Shaping a minibinder against a VanZ family protein

A tryptophan near the target's C-terminus, set in a helix that ends in arginines, marked one edge of a broad and largely hydrophobic site. The target was a VanZ family protein from a Planctomycetales bacterium, and the binder was a 70-residue chain with three helices. All structures and binding outcomes here came from a prediction model, and none was measured experimentally.

Target sequence: MRKREPKTVIAGGPKATDVRLSREWLRRLLPFVFGIWLLSIFGTSSTVVRPNEFFRLIQQAFQLDENALQGFQVFWGAAWLLIVKGWHFTEFAVLLLLCVGTLRRLTGSLSPTKILAAALFCIAFAASDEWHQTFIPDRFGTLWDVGVDSLGVSLATWWCLRRLPRRN

Starting binder: DDYFKKYFKDFLKLFFGDGFDDDDEFDLIYSMIDFPFFFAKYFVEDFAEKLGLSDDEVDLLIIIMMFFFR

Structure prediction before any mutation:
């Protein structure tokens, strides 16, 4: 009888019940967050920003004089690979964590098989996303980018497998 | 301002339960996910100081750098 109304029963101490219900809403939102993350990866990989347009955007947004702009251009030439490829790594590590979480939410449990299936999905998505980029004239997709994305997936997969709950 | 870190921690607790030793294991995976943001902030610090940018404005610059050239 009282199973459906634990929060109304706990009228004198609603905090514990409210925290649990907030976490239930986070569980419900997870597949949507996963979908939004997928769409953001695909959407940002579909856009083209040319180097001089990027430098003009930065110059205007931050009011750089010519000396400061030249300094930024030298910095970017030296550092862009680490920053951009590092973000690929992070994006796909997070994608794997969201995919595993969505699988747990939809199927009720986690197992090494489910984690590895999520990894294969994320790597397949990385490969398809880079292949899609080869059809965009000013976009450049490479197998090297798939490798970086796969490293992000692999790290997150390793972390998930280490942390797999034995009893739950 | 560390709203992402808080939500990421809540997300991990939902899926891996209370059984993870949360501060050490969370710090490990968070550091590995956060490193490109950390390095980007390190590299742009001189330009941010010249311009007097707030921490929020520095974060915006880093997001522009990462998302516009993805």
């Amino acid at each position: 009888m009282r199973k459906r109304e634990p929060k109304t029963v706990i009228a004198g101490g609603p905090k514990a019940t409210d925290v649990r219900l907030s976490r239930e809403w986070l569980r419900r939102l997870l597949p949507f967050v996963f979908g939004i993350w997928l769409l953001s990866i695909f959407g940002t990989s579909s856009t083209v920003v040319r180097p001089n347009e990027f430098f003009r955007l930065i110059q205007q947004a931050f009011q750089l004089d010519e000396n400061a702009l030249q300094g930024f251009q030298v910095f970017w030439g030296a550092a862009w690979l680490l920053i951009v490829k590092g973000w690929h790594f992070t994006e796909f590590a997070v994608l794997l964590l969201l995919c595993v979480g969505t699988l747990r939410r939809l199927t009720g449990s986690l197992s090494p098989t489910k984690i590895l299936a999520a990894a294969l999905f994320c790597i397949a998505f990385a490969a398809s996303d880079e292949w899609h980029q080869t059809f965009i004239p000013d976009r450049f997709g490479t197998l090297w980018d798939v490798g970086v994305d796969s490293l992000g997936v692999s790290l997150a997969t390793w972390w998930c497998l280490r942390r797999l709950p034995r009893r739950n | 301002d560390d709203y992402f870190k808080k939500y990421f921690k809540d997300f991990l607790k939902l899926f891996f339960g209370d059984g993870f030793d949360d501060d050490d294991e969370f710090d490990l995976i968070y550091s590995m996910i956060d490193f490109p943001f950390f390095f980007a902030k390190y590299f742009v610090e001189d330009f941010a100081e010249k311009l007097g940018l707030s921490d929020d404005e520095v974060d915006l610059l880093i997001i522009i750098m990462m998302f516009f050239f993805r």

Below, residues written with a letter and number, like that tryptophan, W159, belong to the target, while binder residues are given by position. Each design was built on, and compared with, the best so far, called the working design.

The first design changed F to A at position 20, F to H at 43 and E to F at 57. The old residues lay against W159, against F75 and A79, and at the fringe of F62, respectively. Predicted affinity was neither gained nor lost, and the starting binder stayed. The alanine lost W159 and the histidine kept only F75, while the new phenylalanine met F62, perhaps in compensation.

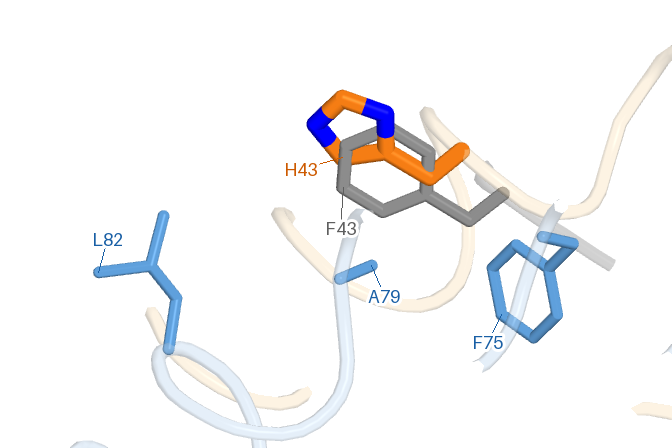
F to H at position 43 near target F75, A79 and L82, with the old side chain gray, the new one orange and target residues blue. These views use one predicted model apiece and draw its polar contacts as dashes; the discussion ignores those that don't recur across predictions.

The second changed E to L at position 25, which had hydrogen-bonded to W159 and paired with R162, and M to L at 66, which had touched I83 and W87. Predicted binding improved, and this became the working design. The pose shifted: leucine 25 met L97, leucine 66 kept W87, and the first helix moved toward L155, W158 and R163. Losing a charge may have let the second helix settle onto hydrophobic surface.

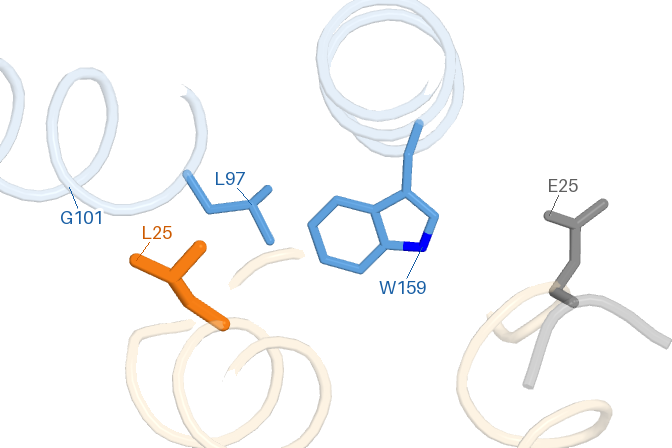
E to L at position 25 with target L97, G101 and W159, the old binder superposed on the new pose.

Next came D to E at position 23, a partner of R27, and M to H at 65, which rested on F75, W76 and I83. The model suggested the binder may well bind just as before, so neither was kept. The glutamate added a salt bridge to R23 and the histidine hydrogen-bonded to W76, possibly offsetting its lost hydrophobic contacts.

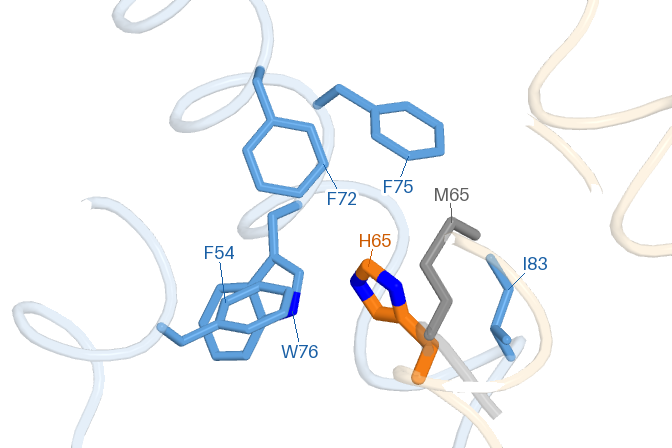
M to H at position 65 among target F72, F75, W76 and I83.

The fourth design changed F to D at position 20, I to L at 33 and F to H at 69. In the shifted pose, position 20 nestled among V100, L110, W159, C160, R163 and L164; 33 touched W37 and V94, and 69 touched F54, W76 and V84. Predicted affinity fell, and the design was dropped. The leucine kept its partners and the histidine held V84, but the aspartate only grazed R163. Vacating that pocket was the likeliest cost.

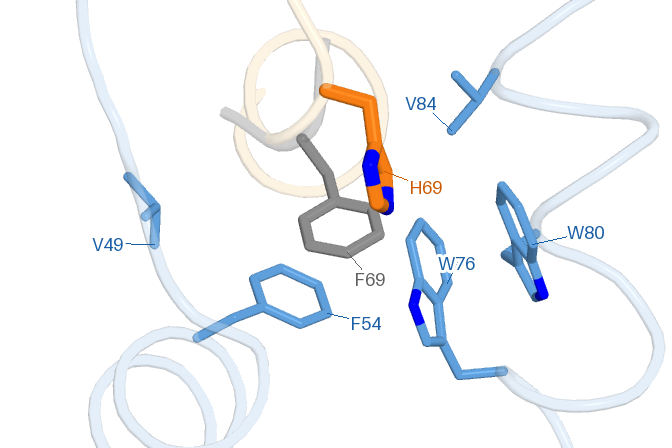
F to H at position 69 near target F54, W76 and V84.

The fifth changed L to V at position 25, F to L at 47 and L to F at 51, which had contacted L97, the G71 and F72 pair, and A68, respectively. Computed binding was reduced, and nothing was kept. Position 51 gained L64, but 47 lost G71, and the valine seemed too short to reach L97.

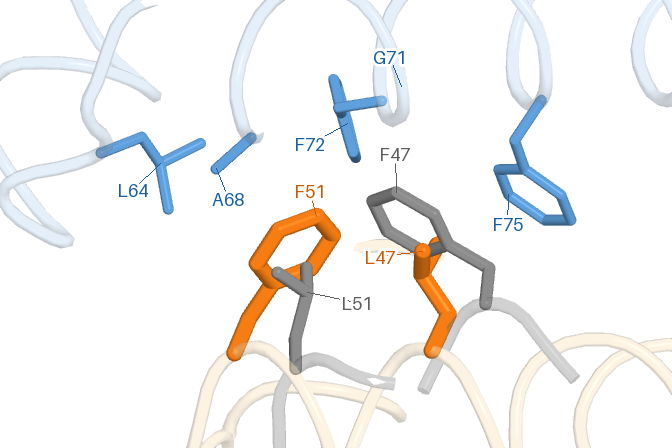
F to L at position 47 and L to F at 51, with target L64, A68, G71 and F72.

The sixth changed P to G at position 36, which sat against W87 and T90, and F to I at 67, also against W87. The binder was now expected to bind more avidly, and both replacements were carried forward. Each new residue made only slight contact, but position 32 gained L97 and 43 gained I83. Less bulk beside W87 may have let the helix seat better.

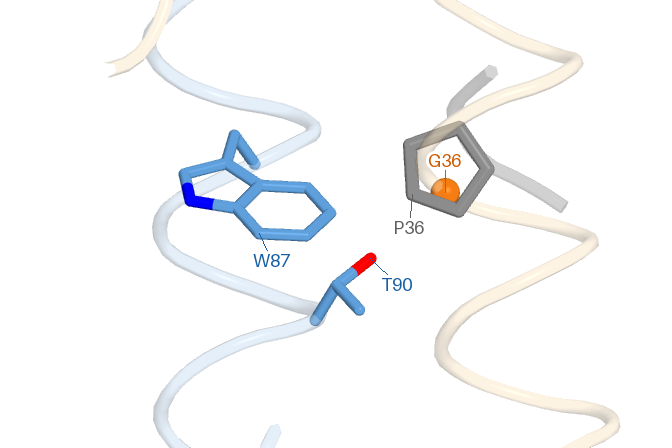
P to G at position 36 beside target W87 and T90.

Then came L to F at position 28, F to H at 69 and R to Q at 70. The leucine had touched L97 and W159, the phenylalanine F54 and W76, and the arginine had formed salt bridges with E91 and D129. Affinity was gained in the prediction, making this the working design. The new ring at 28 kept both partners, the histidine met W76 and V84, and the glutamine gave up the salt bridges. The contacts did not readily explain the gain.

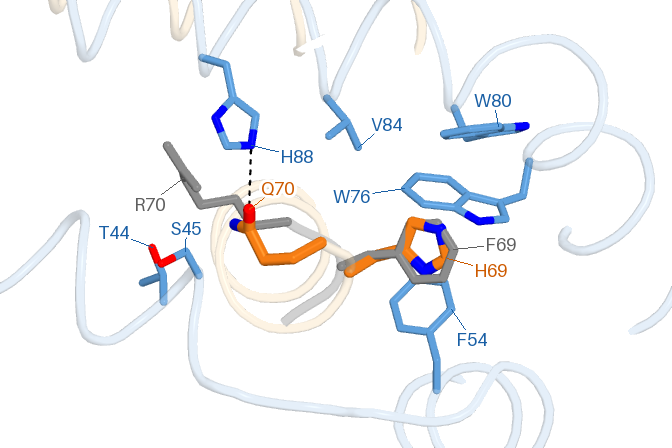
R to Q at position 70 and F to H at 69, with target T44, W76, V84 and H88.

The eighth design changed F to L at position 26, which spanned R23, L26, R27 and L30, and M to Q at 65, which lay on F72, W76 and I83. Modelled binding weakened, and the pair was discarded. The leucine retained only L26, and the glutamine merely brushed I83 and V84. Either loss of buried surface could have been responsible.

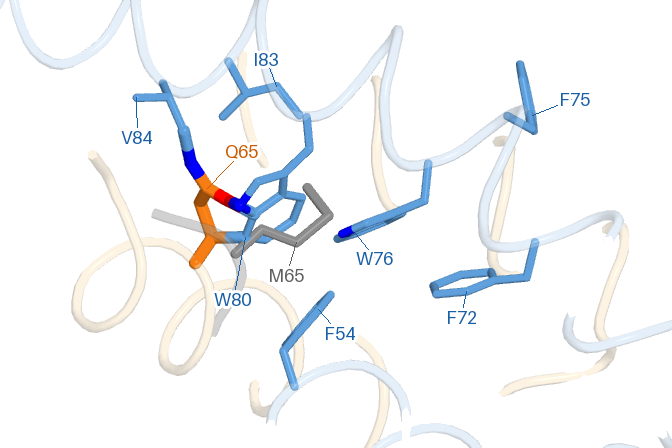
M to Q at position 65 near target F72, W76, I83 and V84.

The ninth changed G to W at position 17, whose backbone bonded to R163; I to L at 29, against L97 and L98; and L to W at 61, against I58, F62 and F72. The prediction was for far less avid binding, and the working design stood. The model could not place this binder reliably, leaving no contacts to interpret. A tryptophan may have distorted the glycine's loop or crowded position 61.

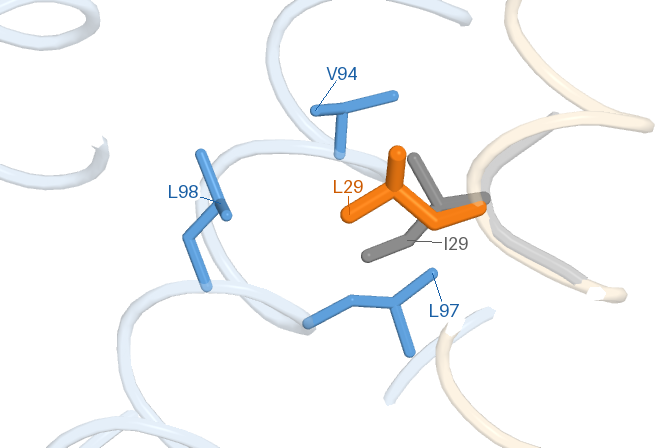
I to L at position 29 with target V94, L97 and L98.

The tenth changed D to E at position 22, paired with R27 and R104, and M to Y at 32, touching L155. Much predicted affinity was lost, and neither was kept. The glutamate paired with R27 and R105, and the tyrosine still met L155, but position 20 lost R104 and L164, and 33 lost W37. The bulky ring may have wedged the helix away.

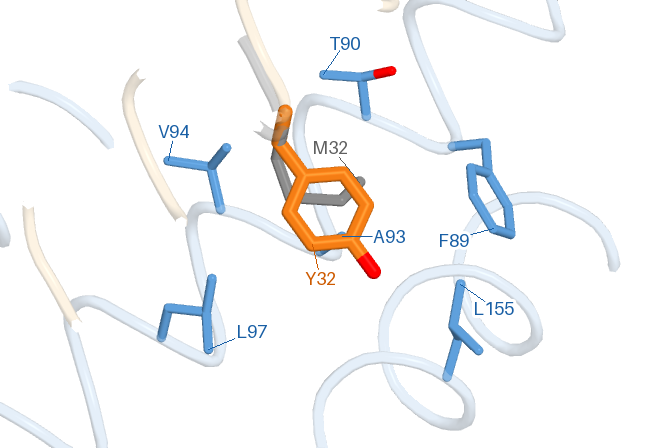
M to Y at position 32 near target A93, V94, L97 and L155.

The eleventh changed F to D at position 20, still in its pocket; F to L at 28, on L97 and W159; and Q to R at 70, loosely near T44, S45 and H88. Computed binding declined, and the design was set aside. The leucine kept its partners and the arginine recovered its salt bridges, while the aspartate lost steady contact. The empty pocket was again suspect, though the two reversions may have contributed.

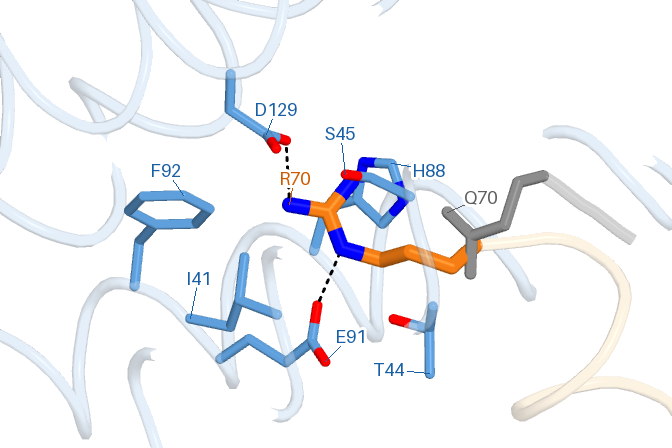
Q to R at position 70 with target T44, H88, E91 and D129.

Next were F to Y at position 16, F to L at 47 and L to H at 60. The first had skimmed R162, the second covered G71, F72 and F75, and the third touched F62. The binder was expected to bind much as before, so the working design stayed. The tyrosine made no lasting contact, the leucine kept F72 and F75, and the histidine loosened from F62. Leucine thus looked tolerable at 47, pointing toward position 25 or 51 for the fifth design's decline.

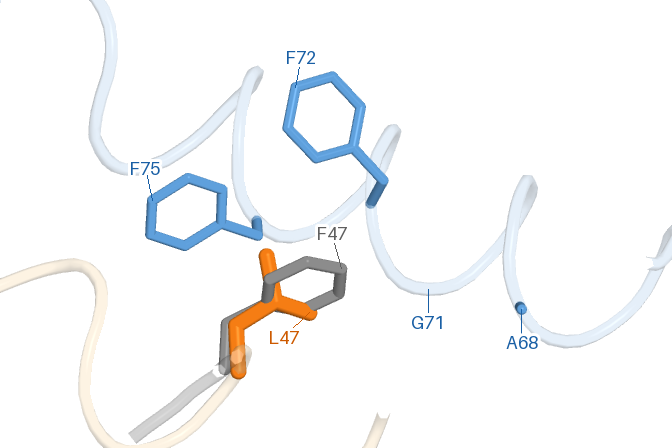
F to L at position 47 beside target G71, F72 and F75.

The thirteenth design changed D to E at position 22, paired with R27 and R104; V to T at 44, on F75; and L to K at 60, on F62. Predicted affinity rose, and all three were adopted. The glutamate switched to R105, while the others kept their aromatic partners, so the cause was unclear. The glutamate's success here did implicate the tyrosine in the tenth design.

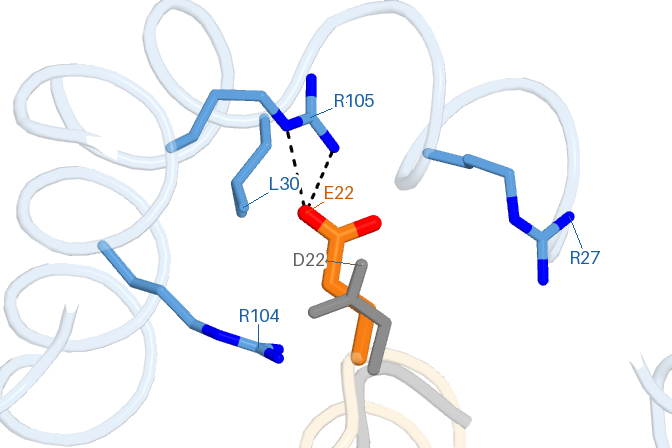
D to E at position 22 among target R27, R104 and R105.

The fourteenth changed D to S at position 21, just reaching R104; M to T at 32, against F89, A93 and L155; and L to Q at 51, lightly touching L64 and A68. Modelled binding improved, giving a new working design. The serine stayed peripheral, the threonine met V94 and the glutamine settled on A68, while position 30 gained a hydrogen bond to S22. A smaller residue at 32 may have allowed a closer fit.

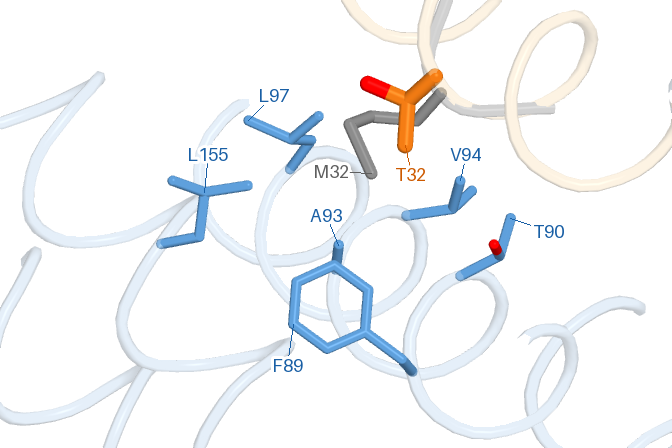
M to T at position 32 near target F89, A93, V94 and L155.

The fifteenth changed Y to E at position 3, L to A at 14 and F to S at 16. Position 3 had no steady partner, while 14 bonded to W159 and R163, and 16 to R162, through backbone hydrogen bonds. The model favored more avid binding, and these replacements were carried forward. The alanine preserved its bonds, the serine only skirted R162 and R163, and the glutamate stayed clear. No added contact explained this, though shedding unused hydrophobic side chains may have helped.

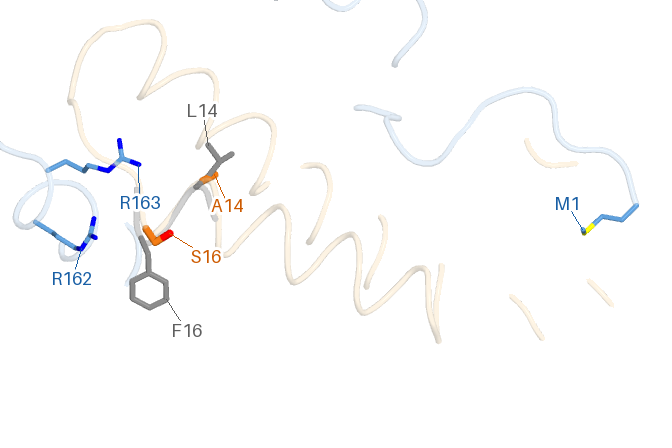
L to A at position 14 and F to S at 16, with target R162 and R163.

The sixteenth changed F to D at position 20, in the pocket by L110 and W159; E to D at 22, paired with R105; and F to Y at 39, on L82 and G86. Predicted affinity dropped, and none was retained. Position 22 returned to R27 and R104, the tyrosine lost L82, and position 20 disengaged. Neighboring backbone bonds to R163 also vanished, suggesting that the phenylalanine had anchored the loop.

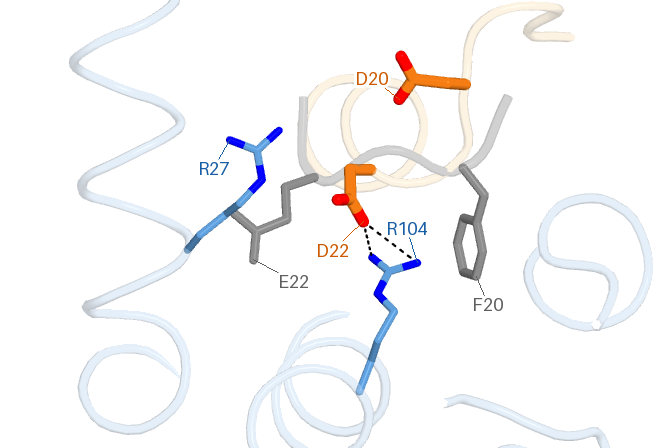
F to D at position 20 and E to D at 22 with target R27 and R104, the old binder superposed on the new pose.

Then came I to T at position 29, on L97 and L98; Y to F at 30, hydrogen-bonded to the S22 and R23 backbone; and L to Y at 61, on I58 and F62. Computed binding was essentially unchanged, and the working design stood. The threonine moved to V94, the phenylalanine to L26, and the tyrosine lay against F62 and F72, apparently an even trade.

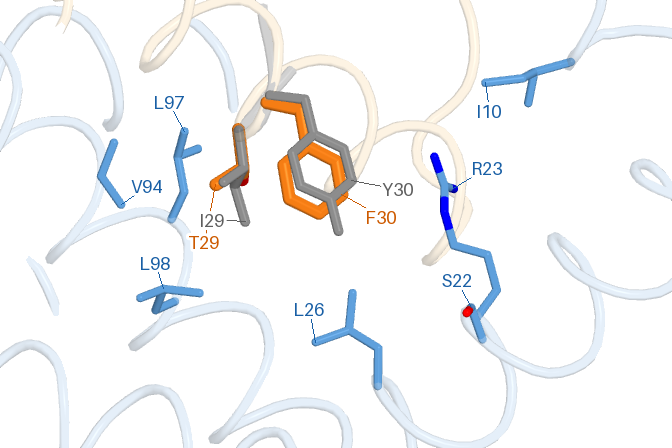
Y to F at position 30 and I to T at 29, with target S22, R23, L26, V94 and L97.

The eighteenth design changed I to V at position 29, on L97 and L98; F to Q at 43, on L82 and I83; and D to E at 56, which lacked a steady partner. The binder was predicted to bind about as avidly, so nothing was adopted. The valine kept L97, the glutamine kept both partners, and 56 remained free. Position 43 evidently did not need a ring.

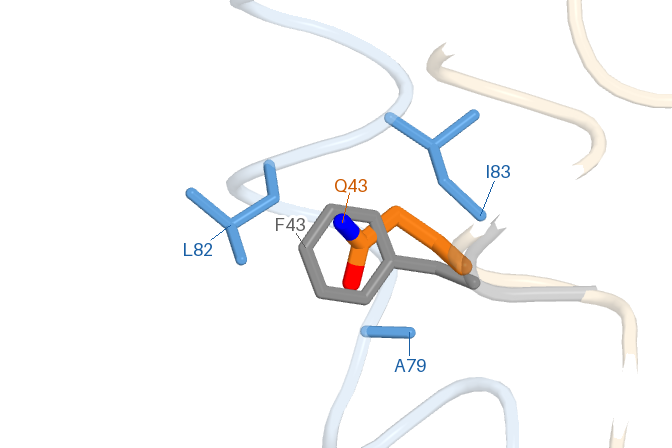
F to Q at position 43 beside target A79, L82 and I83.

The nineteenth changed S to Q at position 21, at the edge of R104, and G to V at 36, just meeting W87 and T90. Predicted affinity fell sharply, and both were rejected. The glutamine stayed peripheral, while the valine pressed against W87 and T90, and positions 32, 39 and 40 lost contacts. Its branched side chain probably propped the helix off the surface.

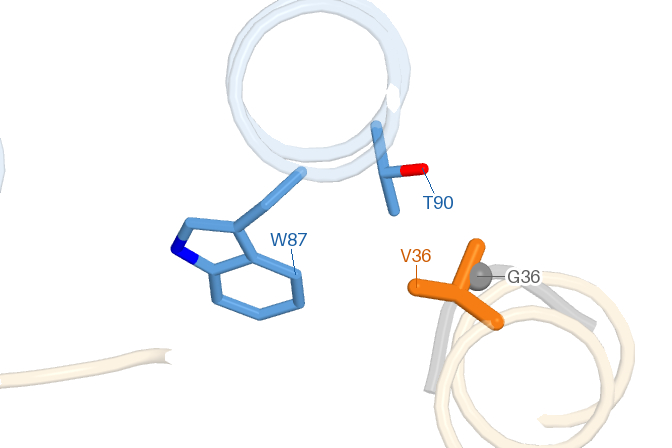
G to V at position 36 beside target W87 and T90.

The best overall was the fifteenth design, combining the replacements of the second, sixth, seventh, thirteenth, fourteenth and fifteenth. It was predicted to bind far better than the starting binder, with a confidently modelled interface.

Final binder: DDEFKKYFKDFLKAFSGDGFSEDDLFDFIYSTIDFGFFFAKYFTEDFAEKQGLSDDEVDKLIIIMLIFHQ

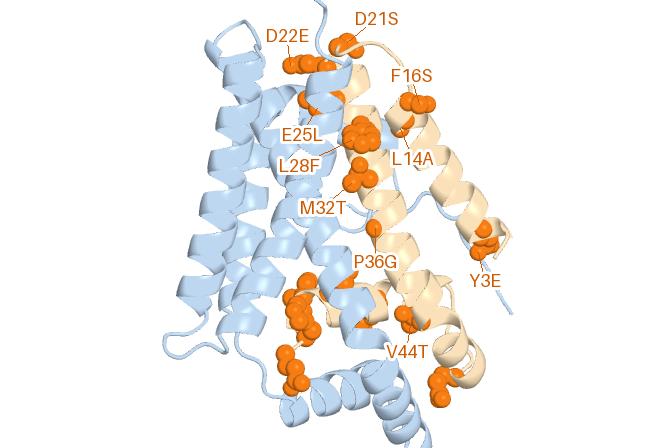
The whole final complex, with the target pale blue, the binder pale orange and side chains that differ from the start as orange spheres.

The predictions favored a phenylalanine at position 20, filling the pocket formed by L110, W159, C160 and L164, with the preceding backbone bonded to R163. They favored hydrophobic residues along the second helix, notably leucine at 25 and phenylalanine at 28 against L97 and W159, and phenylalanine at 26. Acidic residues at 22, 23 and 27 complemented the target's arginines. Toward the other end, positions 47, 61 and 65 covered an aromatic patch of F62, F72, F75 and W76, where some variation was tolerated.

Where the second helix crossed W87, T90 and V94, the predictions favored small residues, glycine at 36 and threonine at 32. Since replacements always came in groups, these assignments remain inferences, but the clearest things to avoid were valine at 36, tyrosine at 32, aspartate at 20, and tryptophans introduced together at 17 and 61. Close fit appeared to matter more than extra bulk or salt bridges at the binder's C-terminus.